Mutations at the interface of an antibody Fv and a CYTH domain-containing protein

A helical tryptophan lay amid the modeled antibody site on a CYTH domain-containing protein from Micromonosporaceae. The site also took in strands bearing basic and aliphatic side chains, and a loop containing proline and arginine. All structures and binding outcomes described here were predicted from computed models of the interface, and none was measured.

Target sequence: MRVEHHWWNGDVRLQRRDVYVRTDGTLWEVEAQLGGPEGKSKVQQCPGRASAMILADAWRGPRWRWREL

Starting Fv: VH: QVQLVQSGAEVKKPGSSVKVSCKASGGNFDFQGASWVRQAPGQGLEWMGGILPVFEEINYAQKFQGRVTITADESSAYMELSSLRSEDTAVYYCATIFAGDGGQVLAYWGQGTLVTVSS VL: DIQMTQSPSTLSASVGDRVTITCRASQNVNNYLAWYQQKPGKAPNLLIYKASNLQTGVPSRFSGSGSGTEFTLTISSLQPDDLATYYCQQYLDLYTFGQGTKVEVK

This is the structural model for those sequences.
């Protein structure tokens, strides 16, 4: 799957948080990582782009001044 | 359509604690997190704290830090407020940050729970 | 904390009037600004998110504008059903509500 969007919490002094939106053109998924690639992760499949973007927005929440990479 | 149903009204004495529950029901929703907002009689809305389970993240407003504990399971959120004072008399709302229009906003609200703190 | 200040605190207007409520943030909140309506005895209802997006089911007479530190909720033609208190809320860094604007219909 390719990465369509990737956000991180923007401050290297904090525990790293990442949110990804991935797709292969048909399937869509959102991943939340806590502690970088070797940390904890949760992945949820979505029925389409719109629901994936809404979930990624919800998983970023109202904190951390997220930055897109 | 999701509904948030809160536990019933409570009368508490100063110095005690109260635990209010909020259950999501109806529809096909993944519970993505919840916030607690209170409103004292004749006053405005005051955010107390919230939980975002995906990151195991709990945030408290500084005013309530040390007195409030927020927890959640797959379909419910809970708020416990300790060391109650008469100033804590208020309606307590739960609200959810659903994957809906505006994902991060408090789109769905419970009916509110009146907590009265009096001797 | 990001502080939110609404103006005016109370307003009174006639049916059909254009009503404008303003909200100022103490810091730049980009477009992470929501508006809520609360009728007496009821929970708040979301009206506007991301400063200008109308929530599903909200009448089109409601609109939002602004970015950064200055925001406006507009009711293009006030109706009797719009008797309520309106709150702005930032959601860039946790949540902070404005103090509310009570709208009375003459």
């Amino acid at each position: 799957m390719r990465v369509e969007h990737h956000w991180w919490n923007g401050d290297v002094r904090l525990q790293r948080r990442d949110v990804y939106v991935r797709t292969d053109g048909t399937l869509w998924e959102v991943e939340a990582q806590l502690g970088g690639p070797e940390g904890k992760s949760k992945v949820q499949q979505c029925p389409g782009r719109a629901s994936a973007m809404i979930l990624a927005d919800a998983w970023r929440g109202p904190r951390w001044r997220w930055r897109e990479l | 359509q999701v509904q948030l149903v809160q536990s019933g009204a409570e009368v508490k004495k100063p110095g005690s604690s109260v635990k209010v529950s909020c259950k999501a029901s109806g529809g096909n929703f993944d519970f993505q997190g919840a916030s607690w907002v209170r409103q004292a009689p004749g006053q405005g809305l005051e955010w107390m704290g919230g939980i975002l389970p995906v990151f195991e993240e709990i945030n408290y407003a500084q005013k309530f830090q040390g007195r409030v504990t927020i927890t959640a399971d797959e379909s419910s959120a809970y708020m416990e407020l300790s060391s109650l004072r008469s100033e804590d008399t208020a309606v307590y709302y739960c609200a959810t940050i659903f994957a809906g229009d505006g994902g991060q906003v408090l789109a769905y609200w419970g009916q509110g729970t009146l907590v009265t703190v009096s001797s | 904390d990001i502080q939110m200040t609404q103006s005016p605190s109370t307003l009174s207007a006639s049916v059909g009037d254009r009503v404008t409520i303003t909200c100022r943030a103490s810091q730049n909140v980009n477009n992470y600004l929501a508006w809520y309506q609360q009728k007496p005895g009821k929970a708040p209802n979301l009206l506007i998110y991301k400063a200008s997006n109308l929530q599903t089911g909200v009448p089109s007479r409601f609109s939002g504008s602004g970015s950064g530190t200055e925001f406006t909720l507009t009711i293009s033609s006030l109706q009797p059903d719009d008797l309520a208190t309106y709150y702005c809320q930032q959601y860039l860094d946790l949540y902070t509500f404005g103090q509310g604007t009570k709208v009375e219909v003459k």

The prefixes H: and L: mark the binder's heavy and light chains, target residues have no prefix, and numbering is sequential along each chain. At the start, H:Leu52 and H:Val54 of CDR-H2 rested against Trp59, while H:Phe55 lay among Arg17, Val19, Ala32, Leu34 and Trp66. CDR-H3 met the end of the helix, and CDR-L3 met the loop at Pro62 and Arg63. Each mutant was made from and compared with the best design so far, initially this one.

Mutating H:isoleucine 97 to proline and H:glycine 102 to lysine gave a predicted loss. These CDR-H3 residues had only grazed Ala58 and Asp57, respectively, and the mutant could not be placed reliably on the target. Both mutations restrict the backbone, so a change in loop shape may have been responsible.

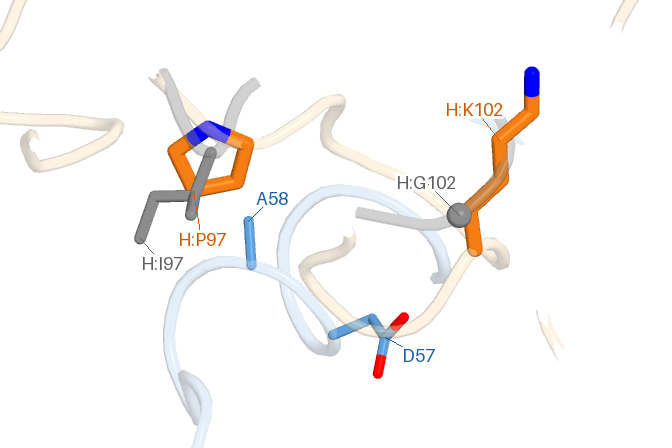
H:glycine 102 to lysine and H:isoleucine 97 to proline are laid onto the earlier pose near Asp57 and Ala58, with old side chains gray, new ones orange and target residues blue. These views use one predicted model apiece and draw its polar contacts as dashes; only those that persist from model to model count as bonds in the text.

The mutant with H:aspartate 30 to asparagine and H:glutamine 32 to leucine scored below the starting design. In CDR-H1, H:Asn30 lost the aspartate's hydrogen bond to Gln44. H:Leu32, with no polar side-chain group, could not replace the glutamine's hydrogen bond to Trp59, and it also lost contact with Leu55.

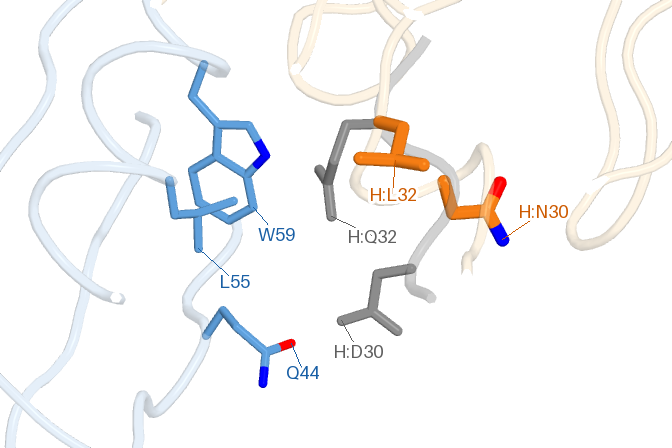
H:glutamine 32 to leucine and H:aspartate 30 to asparagine are shown with Gln44, Leu55 and Trp59.

Changing H:aspartate 101 to glycine and H:glutamine 104 to arginine produced a large predicted gain, and both CDR-H3 mutations were carried forward. The glutamine had hydrogen-bonded to the Asp57 backbone. The arginine instead bonded to the backbone of Ala58 and Trp59 and lay along Gly61 and Pro62, a plausible fit because a helix's C-terminal end exposes carbonyl oxygens. Elsewhere, H:Phe29 gained contact with Gln44, Ser51 and Ile54. Neither H:Asp101 nor H:Gly101 touched the target steadily, but an indirect contribution from that mutation remained possible.

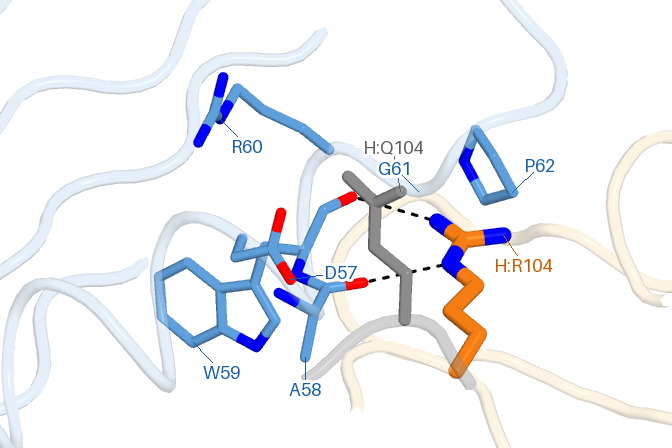
H:glutamine 104 to arginine is shown with the target segment from Asp57 to Pro62.

H:phenylalanine 29 to methionine with H:glutamate 56 to aspartate was predicted to strengthen binding, and this mutant became the best design so far. H:Met29 gave up the ring's contacts, while neighboring H:Asp30 gained a salt bridge to Lys42 and H:Phe31 settled against Val43 and Gln44. In CDR-H2, the shorter H:Asp56 kept the Lys40 salt bridge and the Leu34 contact. The benefit may have come from CDR-H1 resettling on the strand, although neither mutation was tested alone.

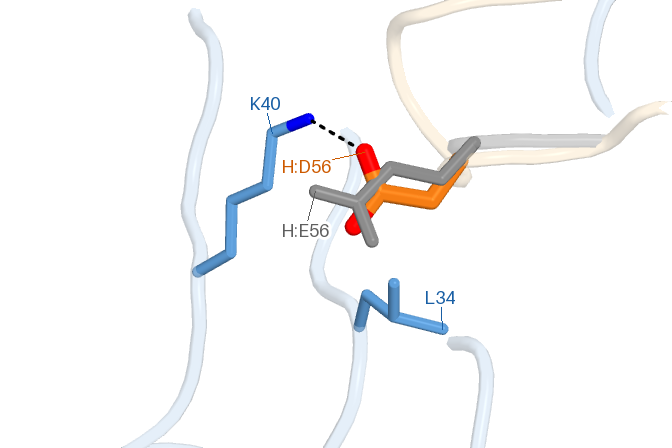
H:glutamate 56 to aspartate is shown with Leu34 and Lys40.

H:valine 54 to methionine with H:glycine 100 to tyrosine was strongly disfavored by the calculation. Methionine touched Ala32, Lys42 and Trp59 as valine had, and the CDR-H3 tyrosine only brushed Ile54. The added bulk may have displaced neighbors, since H:Phe31 lost Val43 and H:Phe55 lost Trp66.

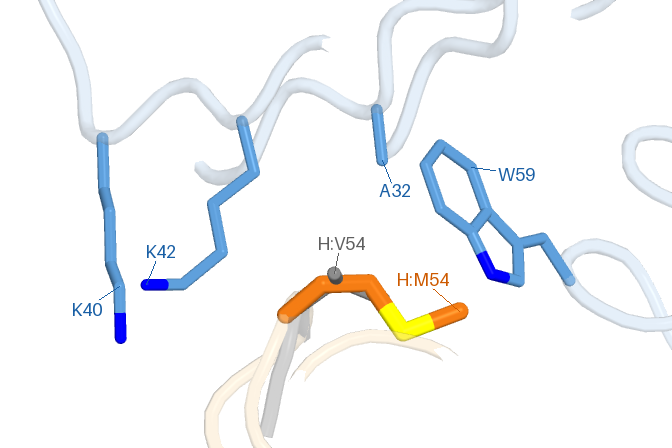
H:valine 54 to methionine appears among Ala32, Lys40, Lys42 and Trp59.

In CDR-L3, L:tyrosine 91 to glycine and L:leucine 92 to glutamine brought a large predicted loss. The leucine had packed against the nonpolar ring of Pro62, which glutamine scarcely reached. The tyrosine had made little contact but may have supported the loop. New hydrogen bonds to the target backbone appeared elsewhere, while CDR-H1 lost contacts with Lys42, Val43 and Gln44.

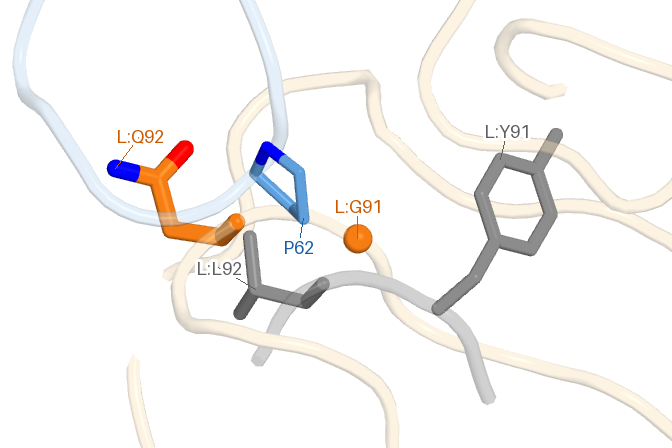
L:leucine 92 to glutamine and L:tyrosine 91 to glycine are shown beside Pro62.

Mutating H:leucine 52 to isoleucine and L:leucine 92 to isoleucine was predicted to weaken binding. H:Ile52 lost steady contact with Trp59, and L:Ile92 only skimmed Pro62 and Arg63. CDR-H1 again lost strand contacts. Since isoleucine matches leucine in size but branches nearer the backbone, shape probably mattered at one or both positions.

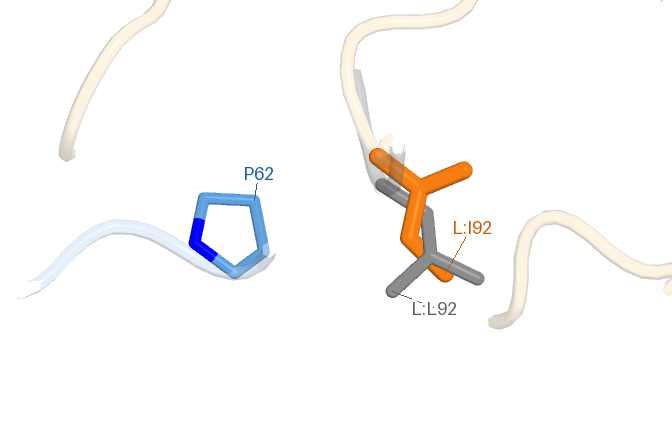
L:leucine 92 to isoleucine is shown beside Pro62.

Reverting H:methionine 29 to phenylalanine and H:arginine 104 to glutamine left predicted binding essentially unchanged, and the mutant was not adopted. H:Phe29 touched Ser51. H:Gln104 kept the hydrogen bond to the Ala58 backbone and lost that to Trp59, but it also removed a positive charge from beside Arg17. This mutant differed from the start only by H:Gly101 and H:Asp56, which suggested that arginine was not essential to the earlier gains.

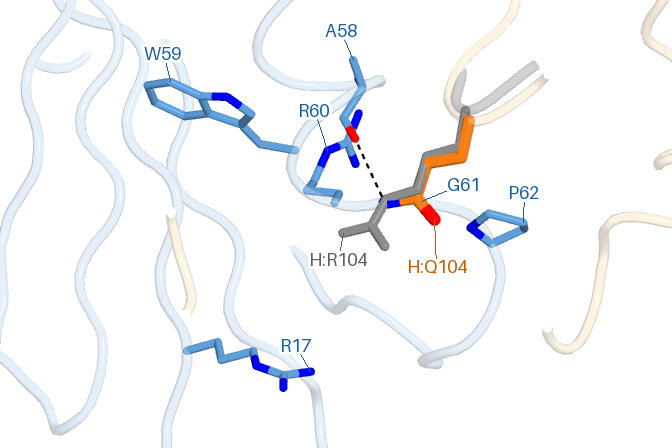
H:arginine 104 to glutamine is shown with Arg17 and the segment from Ala58 to Pro62.

The pairing of H:isoleucine 97 to proline with H:arginine 104 to glutamine scored far below the best design so far. Glutamine still bonded to the Ala58 backbone, but the binder shifted, and H:Asp30 and H:Phe31 lost strand contacts. Because glutamine had been tolerated in the preceding mutant, distortion of the CDR-H3 base by proline, which made no steady target contact, was the likelier cause.

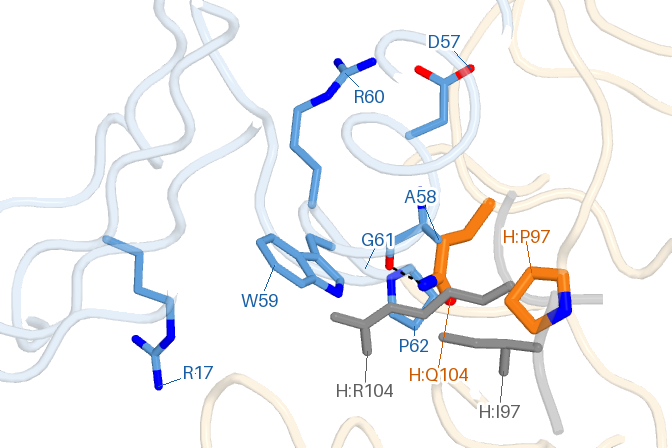
H:arginine 104 to glutamine and H:isoleucine 97 to proline appear with Arg17 and the segment from Asp57 to Pro62.

H:phenylalanine 31 to glycine with H:aspartate 56 to phenylalanine was predicted to weaken binding greatly, and no dependable pose emerged. Glycine removed a ring that had spanned Lys42, Val43, Gln44 and Trp59, while the new phenylalanine removed the charge paired with Lys40. Either could have accounted for the result.

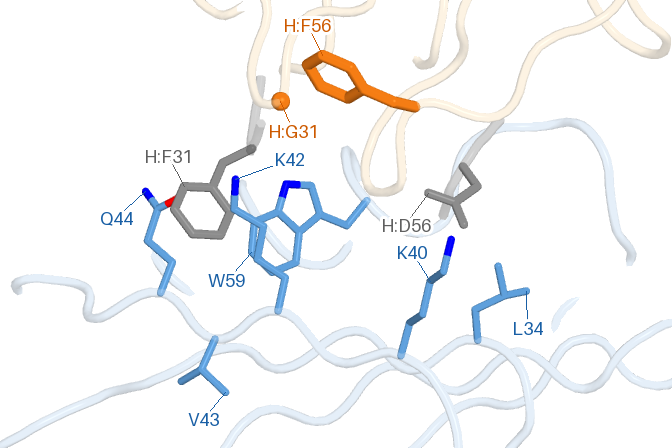
H:phenylalanine 31 to glycine and H:aspartate 56 to phenylalanine are shown with Leu34, Lys40, Lys42, Val43, Gln44 and Trp59.

With H:phenylalanine 31 to leucine and H:proline 53 to asparagine, the predicted loss was large. Leucine, although hydrophobic, held none of the ring's contacts, suggesting a need for a broad aromatic surface. H:Asn53 lost the proline's backbone hydrogen bond to Lys40, perhaps because the CDR-H2 turn became less rigid.

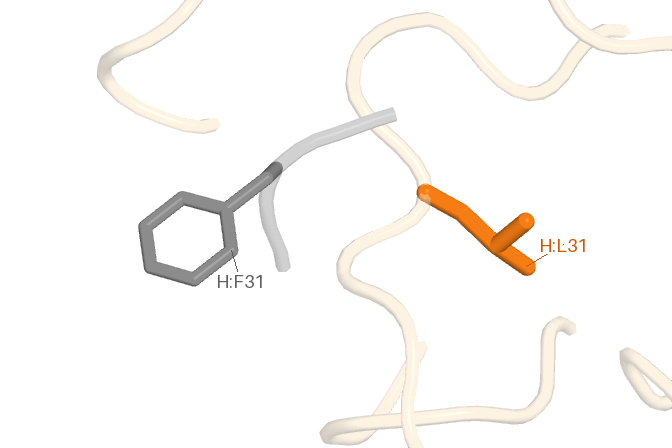
H:phenylalanine 31 to leucine is shown with the old binder laid onto the new pose and no target residue near enough to draw.

The calculation strongly disfavored H:aspartate 30 to tyrosine with H:arginine 104 to leucine. Tyrosine forfeited the Lys42 salt bridge and only grazed Ser51. Leucine still lay against Ala58 and Gly61, but its side chain could not donate hydrogen bonds to the target backbone as arginine and glutamine had. CDR-H2 also lost contacts, including that of H:Leu52 with Trp59.

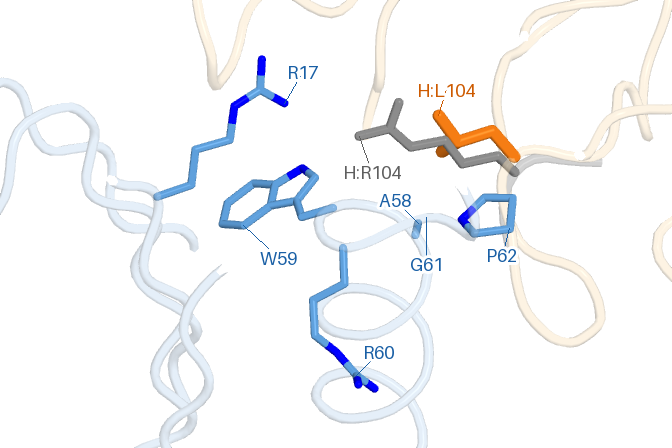
H:arginine 104 to leucine is shown with Arg17 and the segment from Ala58 to Pro62.

H:glycine 103 to alanine with L:leucine 92 to asparagine gave a large predicted loss. The small polar asparagine retained only glancing contact with Pro62. Alanine, like glycine, hardly touched the helix, but it may have altered CDR-H3, where H:Phe98 lost its contact with Leu55.

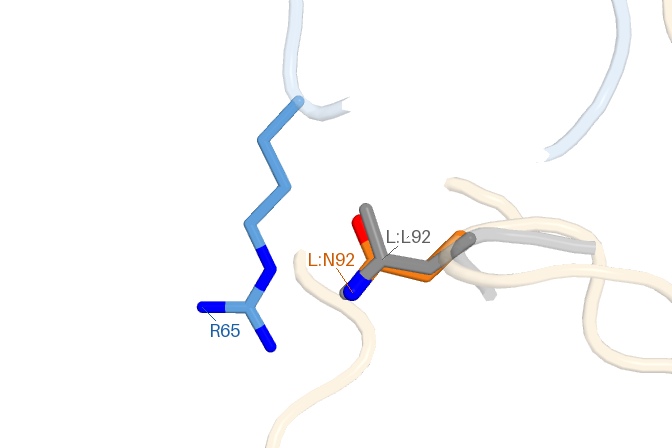
L:leucine 92 to asparagine is shown near Arg65, with the old binder laid onto the new pose.

The mutant carrying H:asparagine 59 to aspartate and L:tyrosine 91 to leucine scored far below the best design so far. In CDR-H2, the hydrogen bond to Arg63 became a salt bridge, while L:Leu91 stayed as marginal to Pro62 as the tyrosine had been. These local contacts did not explain the result. Farther away, H:Phe31 lost Val43, Gln44 and its backbone hydrogen bond to Trp59.

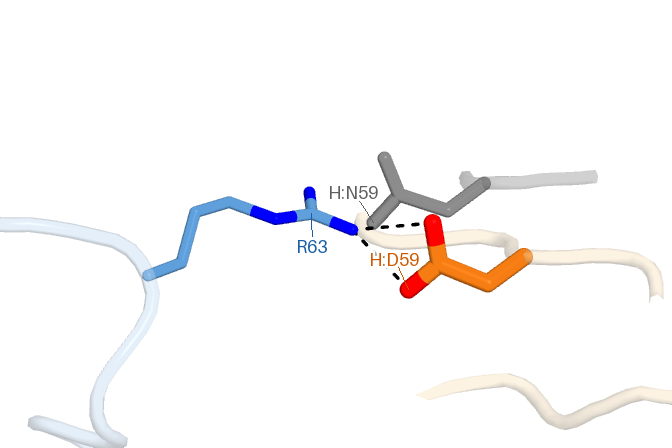
H:asparagine 59 to aspartate is shown with Arg63.

Changing H:aspartate 30 to glutamine and L:tyrosine 32 to lysine was predicted to weaken binding sharply. The complex could not be modeled with confidence, so only the former contacts offered an explanation. Glutamine lacked the charge that had paired with Lys42, and lysine replaced a CDR-L1 ring resting on Pro62 with a positive charge near an already basic loop.

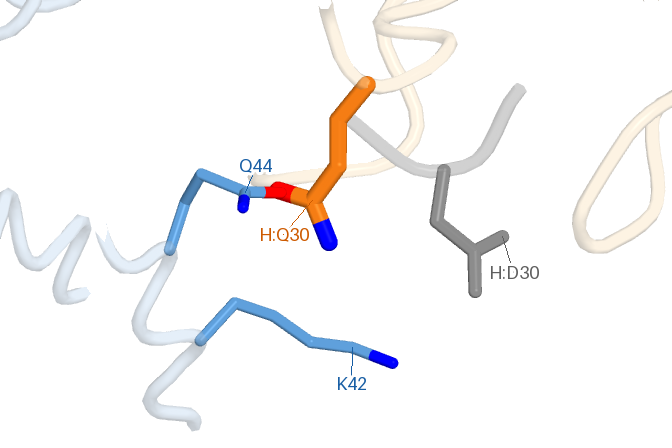
H:aspartate 30 to glutamine is laid onto the earlier pose beside Lys42 and Gln44.

H:arginine 104 to glycine with L:aspartate 93 to serine was heavily disfavored by the calculation and yielded no trustworthy pose. Glycine removed the side chain that had bonded to the helix end, and serine removed the CDR-L3 charge paired with Arg63. The two effects could not be separated.

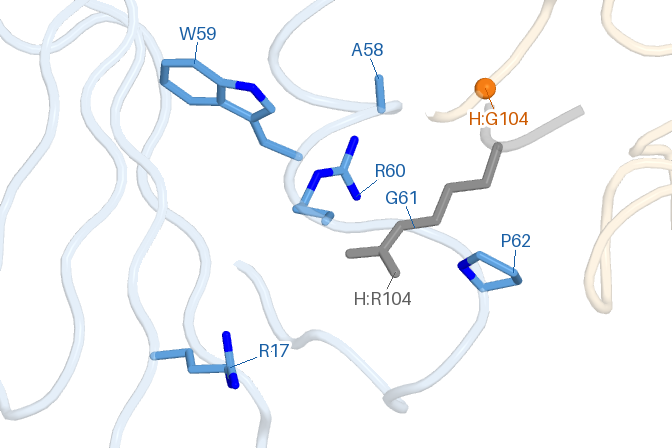
H:arginine 104 to glycine is shown with Arg17 and the segment from Ala58 to Pro62.

Mutating H:phenylalanine 55 to arginine and L:tyrosine 32 to arginine led to a large predicted loss, with the binder's placement uncertain. The phenylalanine had occupied a largely nonpolar pocket lined by Val19, Ala32, Trp59 and Trp66. Arginine there would probably bury a charge beside Arg17, while the light-chain mutation removed the ring lying against Pro62.

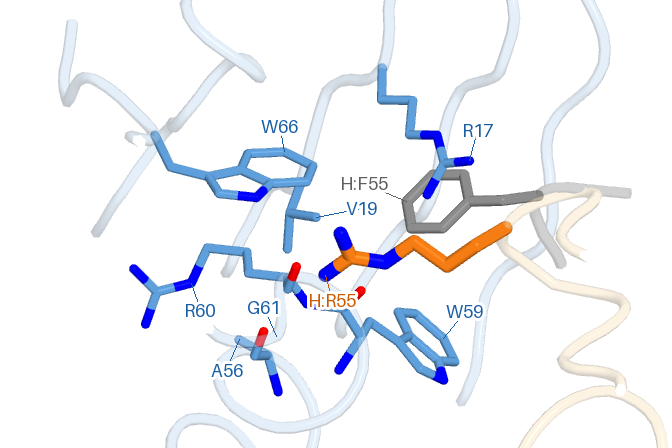
H:phenylalanine 55 to arginine is laid onto the earlier pose among residues including Arg17, Val19, Trp59 and Trp66.

H:glycine 103 to aspartate with L:aspartate 93 to proline scored far below the best design so far. Proline touched Arg63 but could not keep the salt bridge. H:Asp103 made no steady contact and may have been repelled by Asp57, which lost its own salt bridge to L:Lys50.

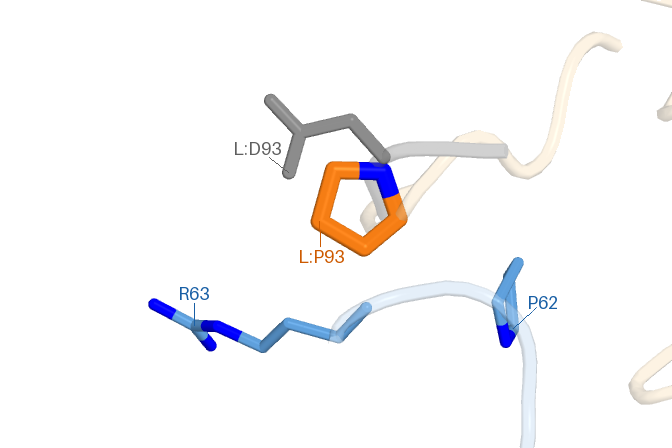
L:aspartate 93 to proline is shown with Pro62 and Arg63.

The best design overall was the fourth mutant, which carried H:Met29, H:Asp56, H:Gly101 and H:Arg104. It scored far above the start, and its interface was predicted with confidence.

Final Fv: VH: QVQLVQSGAEVKKPGSSVKVSCKASGGNMDFQGASWVRQAPGQGLEWMGGILPVFDEINYAQKFQGRVTITADESSAYMELSSLRSEDTAVYYCATIFAGGGGRVLAYWGQGTLVTVSS VL: DIQMTQSPSTLSASVGDRVTITCRASQNVNNYLAWYQQKPGKAPNLLIYKASNLQTGVPSRFSGSGSGTEFTLTISSLQPDDLATYYCQQYLDLYTFGQGTKVEVK

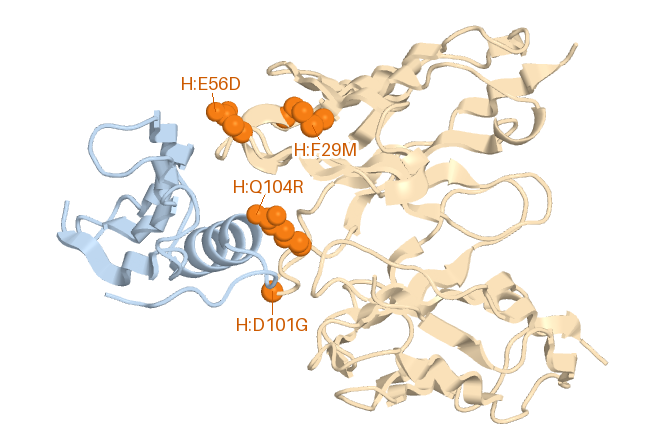
The whole final complex is shown with the target pale blue, the binder pale orange and the side chains that differ from the start as orange spheres.

Because mutations came in pairs, the preferences of single positions remained inferences. The predictions favored a closely fitted nonpolar core around Trp59, with aromatic rings at H:Phe31 and H:Phe55 and aliphatic side chains at H:Leu52 and H:Val54, and with L:Tyr32 and L:Leu92 covering Pro62. Around this core they favored acidic side chains facing basic ones: H:Asp30 at Lys42, H:Asp56 at Lys40 and L:Asp93 at Arg63. At the helix end they favored a hydrogen-bond donor, either H:Arg104 or H:Gln104, in a loop containing H:Gly101.

The predictions disfavored mutants that removed those rings or acids, changed the size or branching of the aliphatic contacts, or put polar groups in their place. They also argued against proline at the base of CDR-H3, and against replacing H:Pro53, H:Gly103 or L:Tyr91, which may have shaped the loops while offering the target little side-chain contact.